Side-chain swaps in a minibinder against NusB

The binder covered a mostly helical surface toward the C-terminus of NusB, a transcription antitermination protein from Burkholderiales, together with an adjoining loop. Its third helix lay against the target's last helix, and its fourth crossed the loop.

Target sequence: MSENDPKTPAAAPAPGKPAGKGGAKGSKPQPKSSRRRSREAALQGLYEWLLSGADVGVVDAHMREQEGFDKADAAHFDALLHGCIAEAADIDAVLARHVDRRTTDLSPIEHGVLMIGAYELKHCIDIPYKVAINEAVELAKSFGGTDGHKYVNGVLDKAALDLRPVEVAAFRAQRR

Starting binder: GIIDEILSLANFDEEDREEIRRKLEKKPESELEDLLELNEALAEALKEAEDEKTRENIKRMLKSNVIYFLEYPYLSPSSQ

Structure prediction before any mutation:
């Protein structure tokens, strides 16, 4: 199955807001969190990996050399990049139940964002499931196409039923 | 009151409890009620859980919900 969408690396030229700069710069600083930076670095690494199949160690080293990585949470970046690649088949199996196409037909950005979100839902229990979904949506807004974030939200909301059933039930009971 | 109930459901170290209490005291009561209601539902699930891994995960969720409530001022239960 070949690429289904001709995507250039959307991170560099994309209309994705450099959201760290979108606010009123200078008068009310809005620093991007180290965890959000780690997710962005992991996404860029997963994008490279999805396109090239390069060894994870090579991708890891490349991401750590990028300007601004010193502001990221290195441990969380490590968990996301290496975990998503090591568990790619299992993560894709969960995603496949909720996407409208093969995971190999997703754009690399959408695929990488969904992998990070699913990984956090599955493994990062200290991150509330709504936060994990929100952060994946923010990644899609920053790096994806115009409506990719809505797609990401819908898929991960369904995947959360599989990956966090107790937490989802508790949250639904609170809301009604 | 509400803050005492939130703290009793989440098992923070004693050193951290007073700092967390001070931060919770700055939050609107309606948001504290939402947080408490969520953690009460998890506490009920904890009573029903049969395996230790599920119990451990729920205990972590009770704590993380408080931490993220304090650290994510724009966090909303609504989705897009």
């Amino acid at each position: 199955m070949s690429e289904n969408d001709p995507k250039t690396p959307a991170a560099a030229p994309a209309p994705g807001k450099p959201a760290g700069k979108g606010g009123a710069k200078g008068s009310k600083p809005q620093p991007k969190s180290s965890r959000r930076r780690s997710r962005e670095a992991a996404l860029q690494g997963l994008y490279e990996w999805l396109l090239s199949g390069a060894d994870v160690g090579v991708v890891d080293a490349h991401m750590r050399e990028q300007e601004g990585f010193d502001k990221a949470d290195a441990a969380h970046f490590d968990a996301l990049l290496h975990g998503c690649i090591a568990e790619a088949a299992d993560i894709d199996a969960v995603l496949a139940r909720h996407v409208d196409r093969r995971t190999t037909d997703l754009s690399p950005i959408e695929h990488g964002v969904l992998m990070i979100g699913a990984y956090e839902l599955k493994h990062c229990i200290d991150i509330p499931y709504k936060v994990a979904i929100n952060e994946a949506v923010e990644l899609a807004k920053s790096f994806g196409g115009t409506d990719g974030h809505k797609y990401v939200n819908g898929v991960l909301d369904k995947a959360a039923l599989d990956l966090r059933p107790v937490e989802v039930a508790a949250f639904r009971a609170q809301r009604r | 009151g509400i803050i005492d109930e939130i703290l009793s459901l989440a098992n923070f170290d004693e050193e951290d409890r007073e700092e967390i209490r001070r931060k919770l005291e700055k939050k609107p009561e309606s948001e504290l009620e939402d947080l408490l209601e969520l953690n009460e539902a998890l506490a009920e699930a904890l009573k029903e859980a049969e395996d230790e891994k599920t119990r451990e995960n729920i205990k972590r969720m009770l704590k993380s919900n408080v931490i993220y409530f304090l650290e994510y001022p724009y966090l909303s239960p609504s989705s897009q």

All structures and binding changes described here were computed, and none was checked by measurement. Each candidate was built on the reference, the best design up to that point. Residues numbered above 100 belong to the target, and the rest to the binder unless stated otherwise.

1. L38->F replaced a third-helix leucine that rested against A170, F171 and Q174. In silico, affinity was on par with the reference, which was retained. The phenylalanine exchanged Q174 for E167 as the binder moved, and D34 lost its backbone hydrogen bond to Q174. Gains and losses may have cancelled.

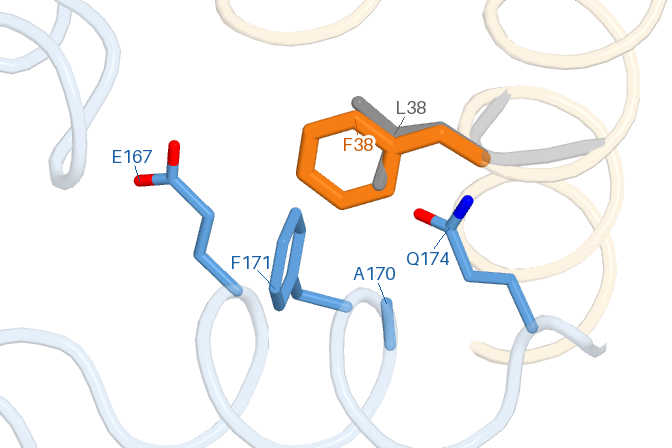
L38->F near E167, A170, F171 and Q174, with the old binder overlaid on the new pose (old side chain gray, new orange, target blue). Throughout, dashed lines are the polar contacts of just the one model drawn; the text follows the consensus of the predictions, so the two can differ.

2. S64->K altered a fourth-helix serine lying against D126. Predicted binding trailed far behind the reference, and the variant could not be placed reliably. Lysine might have paired with the aspartate, but this site apparently suited a long, charged side chain poorly.

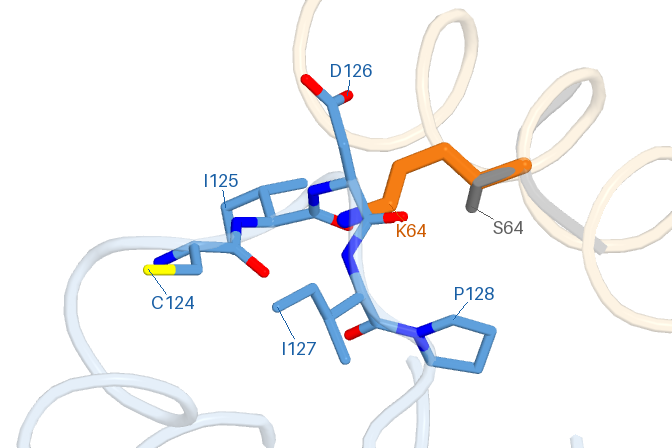
S64->K overlaid on the earlier pose, beside target residues C124 to P128.

3. L38->F + A41->Y + S79->A changed the leucine again, a third-helix alanine facing A170, and a tail serine without lasting contact. Under these swaps, modelled affinity moved downward. F38 added E167, Y41 spread across A169, A170 and A173, and A79 stayed free. Since L38->F alone was neutral, the tyrosine's bulk was a plausible but unproven cause.

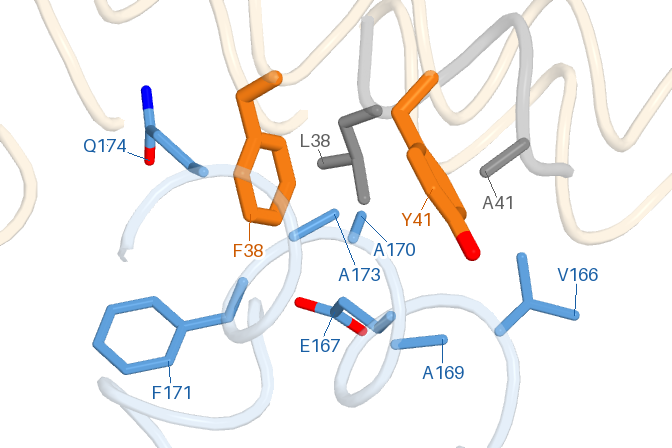
L38->F and A41->Y along the target helix from V166 to Q174.

4. D34->E + A41->L + M61->K involved the third-helix aspartate whose backbone bonded to Q174, the alanine facing A170, and a fourth-helix methionine against I125 and E167. Introducing them sharply lowered predicted affinity and left no dependable model of the complex. Crowding at 41 or a charge beside nonpolar I125 could have been responsible.

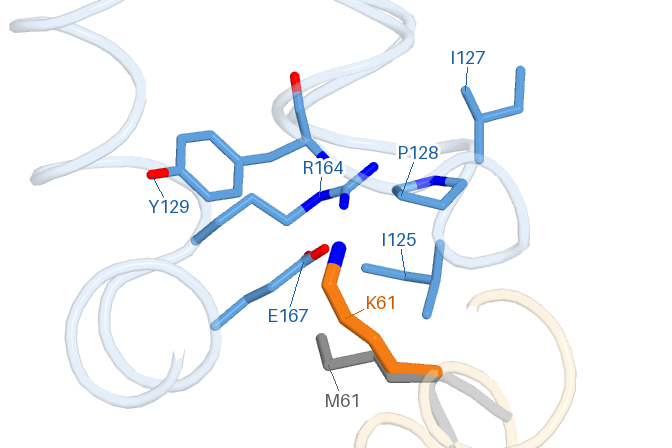
M61->K overlaid on the earlier pose, near I125, P128, R164 and E167.

5. E71->D shortened a fourth-helix glutamate that had no persistent target contact. For this variant, the computed strength of binding grew, and it became the reference. The binder settled differently, with D71 just grazing the target's A14, G16 and K17. Such faint contacts did not explain the gain.

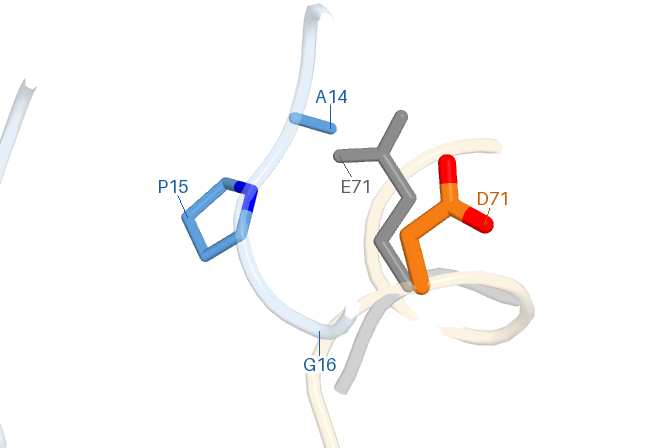
E71->D with the target's A14, P15 and G16.

6. L38->M changed the leucine, which now touched A170 and F171. In silico, affinity declined steeply relative to the reference. Methionine kept both partners and added Q174 in an altered pose. Its flexible chain may have fitted less firmly here than branched leucine, although the contacts showed no defect.

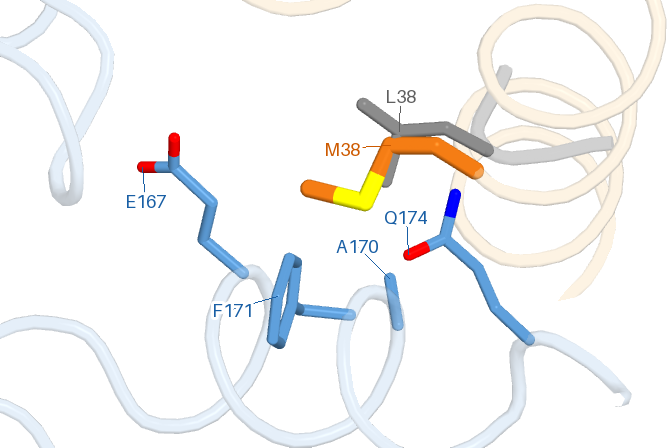
L38->M near E167, A170, F171 and Q174.

7. L38->F + R60->M + Y74->F changed the same leucine, a fourth-helix arginine that lay against I125 and formed a salt bridge with D126, and a loop tyrosine touching N134. Predicted binding fell short of the reference. F38 added Q174, M60 touched both partners without the charge pair, and F74 left N134. The repositioned binder gained a hydrogen bond from S64 to the D126 backbone and a contact between P77 and Q174, which perhaps failed to offset those losses.

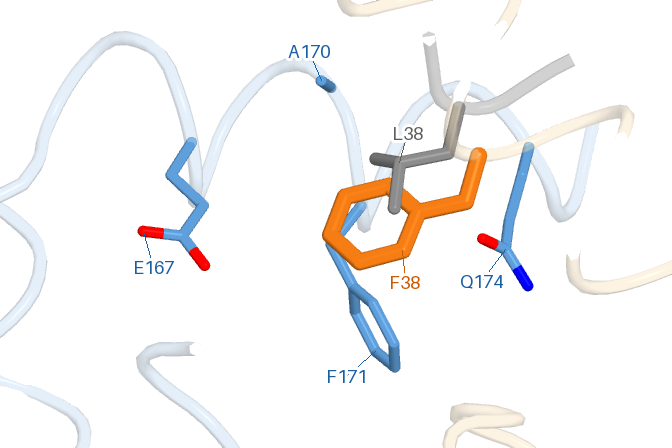
L38->F with E167, A170, F171 and Q174.

8. A45->T + S64->E + N65->D altered a third-helix alanine brushing V166, the serine against D126, and a fourth-helix asparagine lightly touching P128 and E167. Modelled affinity moved far downward, and no trustworthy pose emerged. Two new acids near D126 and E167 suggested charge repulsion, though no swap was isolated.

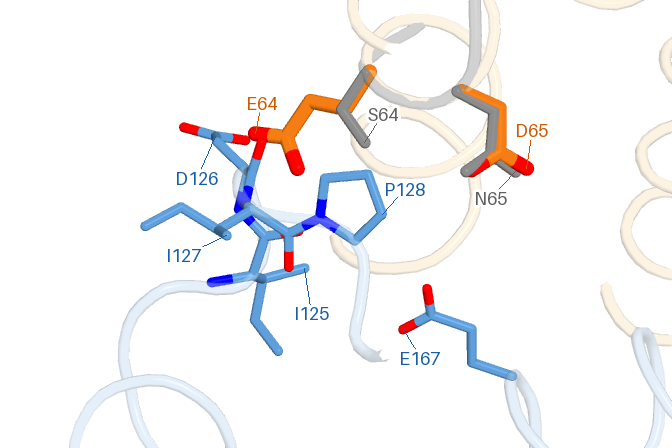
S64->E and N65->D overlaid on the earlier pose, near D126, P128 and E167.

9. N57->K replaced a fourth-helix asparagine in contact with I125. Introducing it greatly lowered predicted affinity, leaving the binder's placement uncertain. Lysine's length or positive charge may have been unwelcome beside the isoleucine.

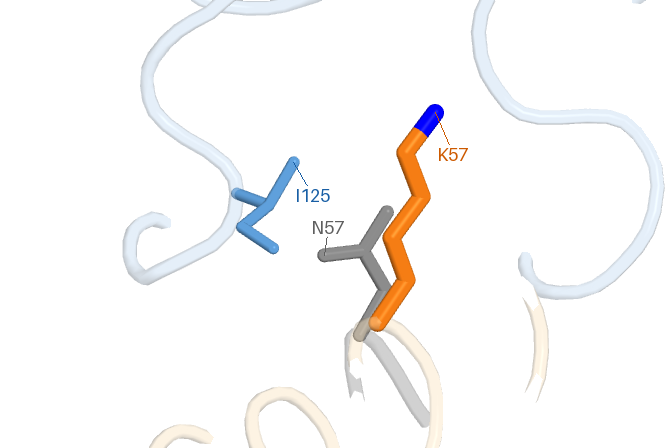
N57->K beside I125.

10. N57->D changed the same asparagine against I125. The computed strength of binding grew, and this candidate became the reference. D57 still touched I125 after the binder readjusted. The contrast with lysine suggested a preference for a short, acidic side chain, although no charged partner appeared to account for it.

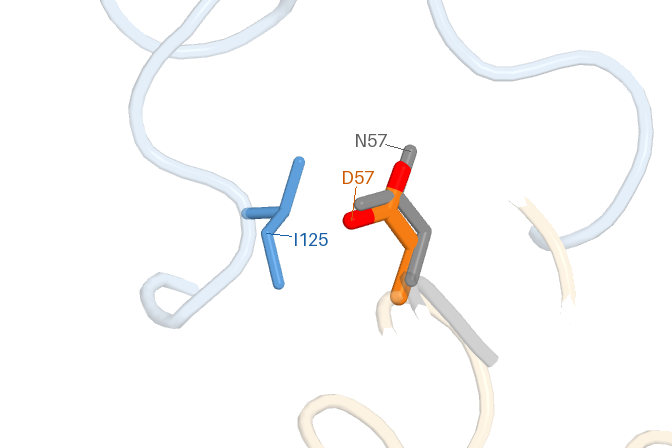
N57->D beside I125.

11. L38->M was applied to the new reference, where leucine still met A170 and F171. In silico, affinity again declined steeply. This time methionine reached E167 in addition to those partners, so a wider reach was evidently no guarantee of a better fit.

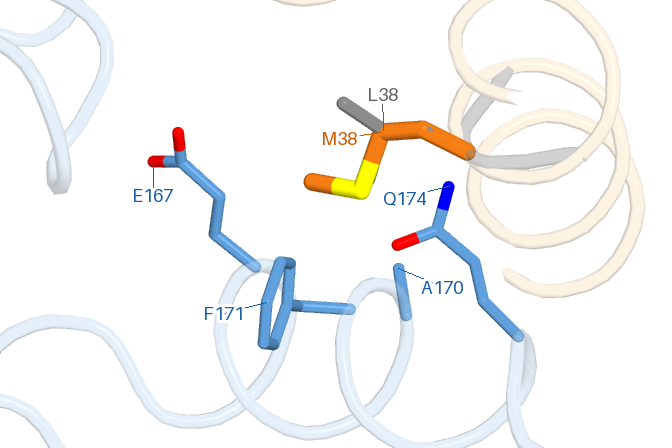
L38->M near E167, A170, F171 and Q174, with the old binder overlaid on the new pose.

12. A41->D put an acid in place of the alanine facing A170. Predicted binding lagged far behind the reference. D41 still met A170, but the binder moved and E37 lost its salt bridge with R176. Pressing a carboxylate against a methyl group probably cost it water without supplying a polar partner.

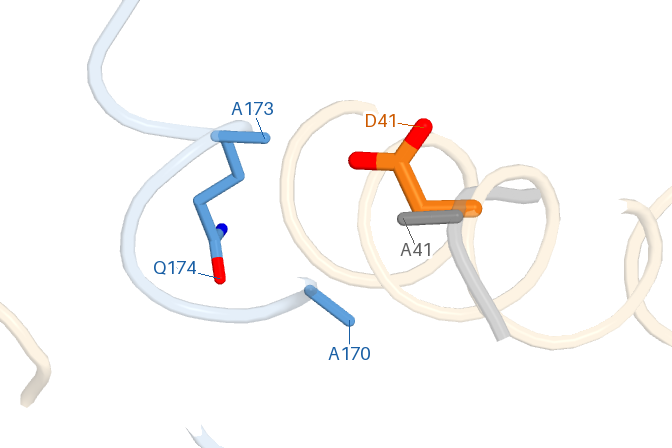
A41->D near A170, A173 and Q174.

13. D34->R + L38->M + N39->F changed three third-helix residues. D34 had a backbone hydrogen bond to Q174 and a salt bridge with R176, L38 touched A170 and F171, and N39 had no steady partner. Modelled affinity moved upward, and all three swaps entered the reference. R34 only skimmed Q174, R175 and R176, M38 added Q174, and F39 stayed clear of the target. Elsewhere, Y68 left I127, while N65 settled against P128 and hydrogen-bonded to E167, which may have helped. Methionine alone had twice fared badly, so its effect apparently depended on the accompanying swaps.

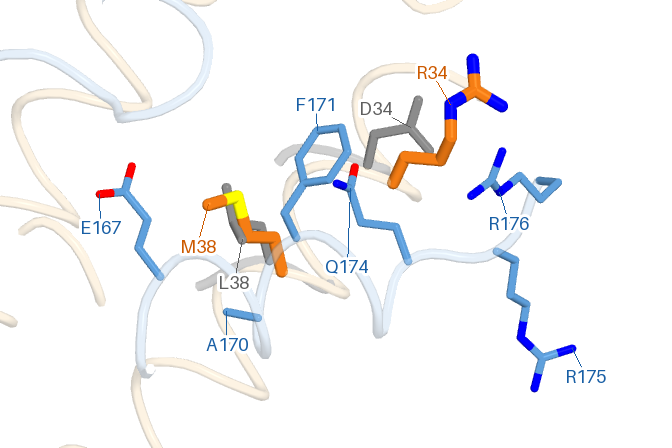
D34->R and L38->M near A170, F171, Q174, R175 and R176.

14. D16->E + M38->N + Q80->Y changed a second-helix aspartate without lasting contact, the methionine against A170, F171 and Q174, and the terminal glutamine brushing F171. Introducing them markedly lowered predicted affinity and yielded no credible pose. A short polar amide on the nonpolar A170 and F171 patch was the likeliest cause, though it was not tested alone.

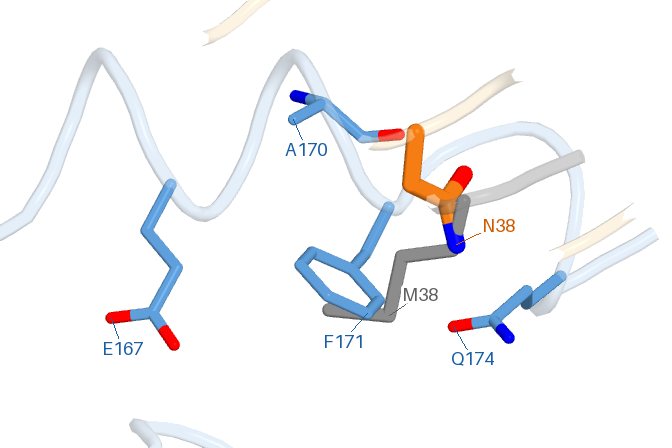
M38->N near E167, A170, F171 and Q174.

15. R60->K + S64->M + Y74->L changed the arginine at I125 and D126, the serine now touching D126 and P128, and the tyrosine at N134. The computed strength of binding persisted at about the same level, and the reference was kept. K60 held both contacts without the salt bridge, M64 touched only D126, and L74 retained N134. In this combination, neither the bridge nor a small residue at 64 seemed essential.

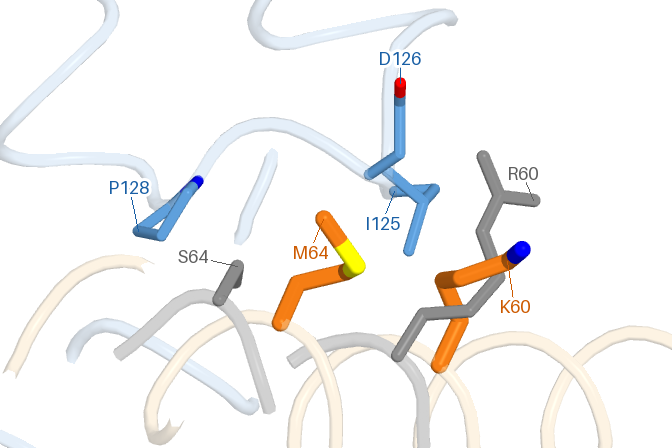
R60->K and S64->M near I125, D126 and P128.

The best design overall was candidate 13, carrying D34->R + L38->M + N39->F + N57->D + E71->D. Its interface was modelled with confidence, and it was predicted to bind far better than the starting binder.

Final binder: GIIDEILSLANFDEEDREEIRRKLEKKPESELERLLEMFEALAEALKEAEDEKTREDIKRMLKSNVIYFLDYPYLSPSSQ

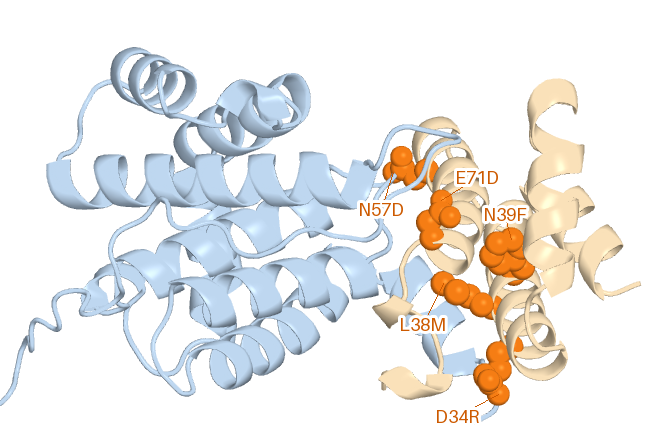
The final complex, with the target pale blue, the binder pale orange and the side chains that differ from the start as orange spheres.

On this target, the predictions favored nonpolar side chains against A170 and F171, supplied by position 38, a small A41 and L42. Leucine or phenylalanine served at 38, and methionine only alongside R34 and F39. Nearby, E37 formed a salt bridge with the target's R175. On the fourth helix, they favored aspartate at 57 and 71, and retained I58 against V166, M61 against I125 and E167, R60 paired with D126, an uncharged residue at 64, and N65 bonded to E167. Y68, Y72 and L75 covered V131, with Y72 also hydrogen-bonding to N134 and E135, but these three were never varied.

The predictions most clearly disfavored lysine at 57 or 64 and aspartate at 41. Combined swaps also argued, less directly, against bulk at 41, lysine at 61, asparagine at 38, and acids at 64 and 65.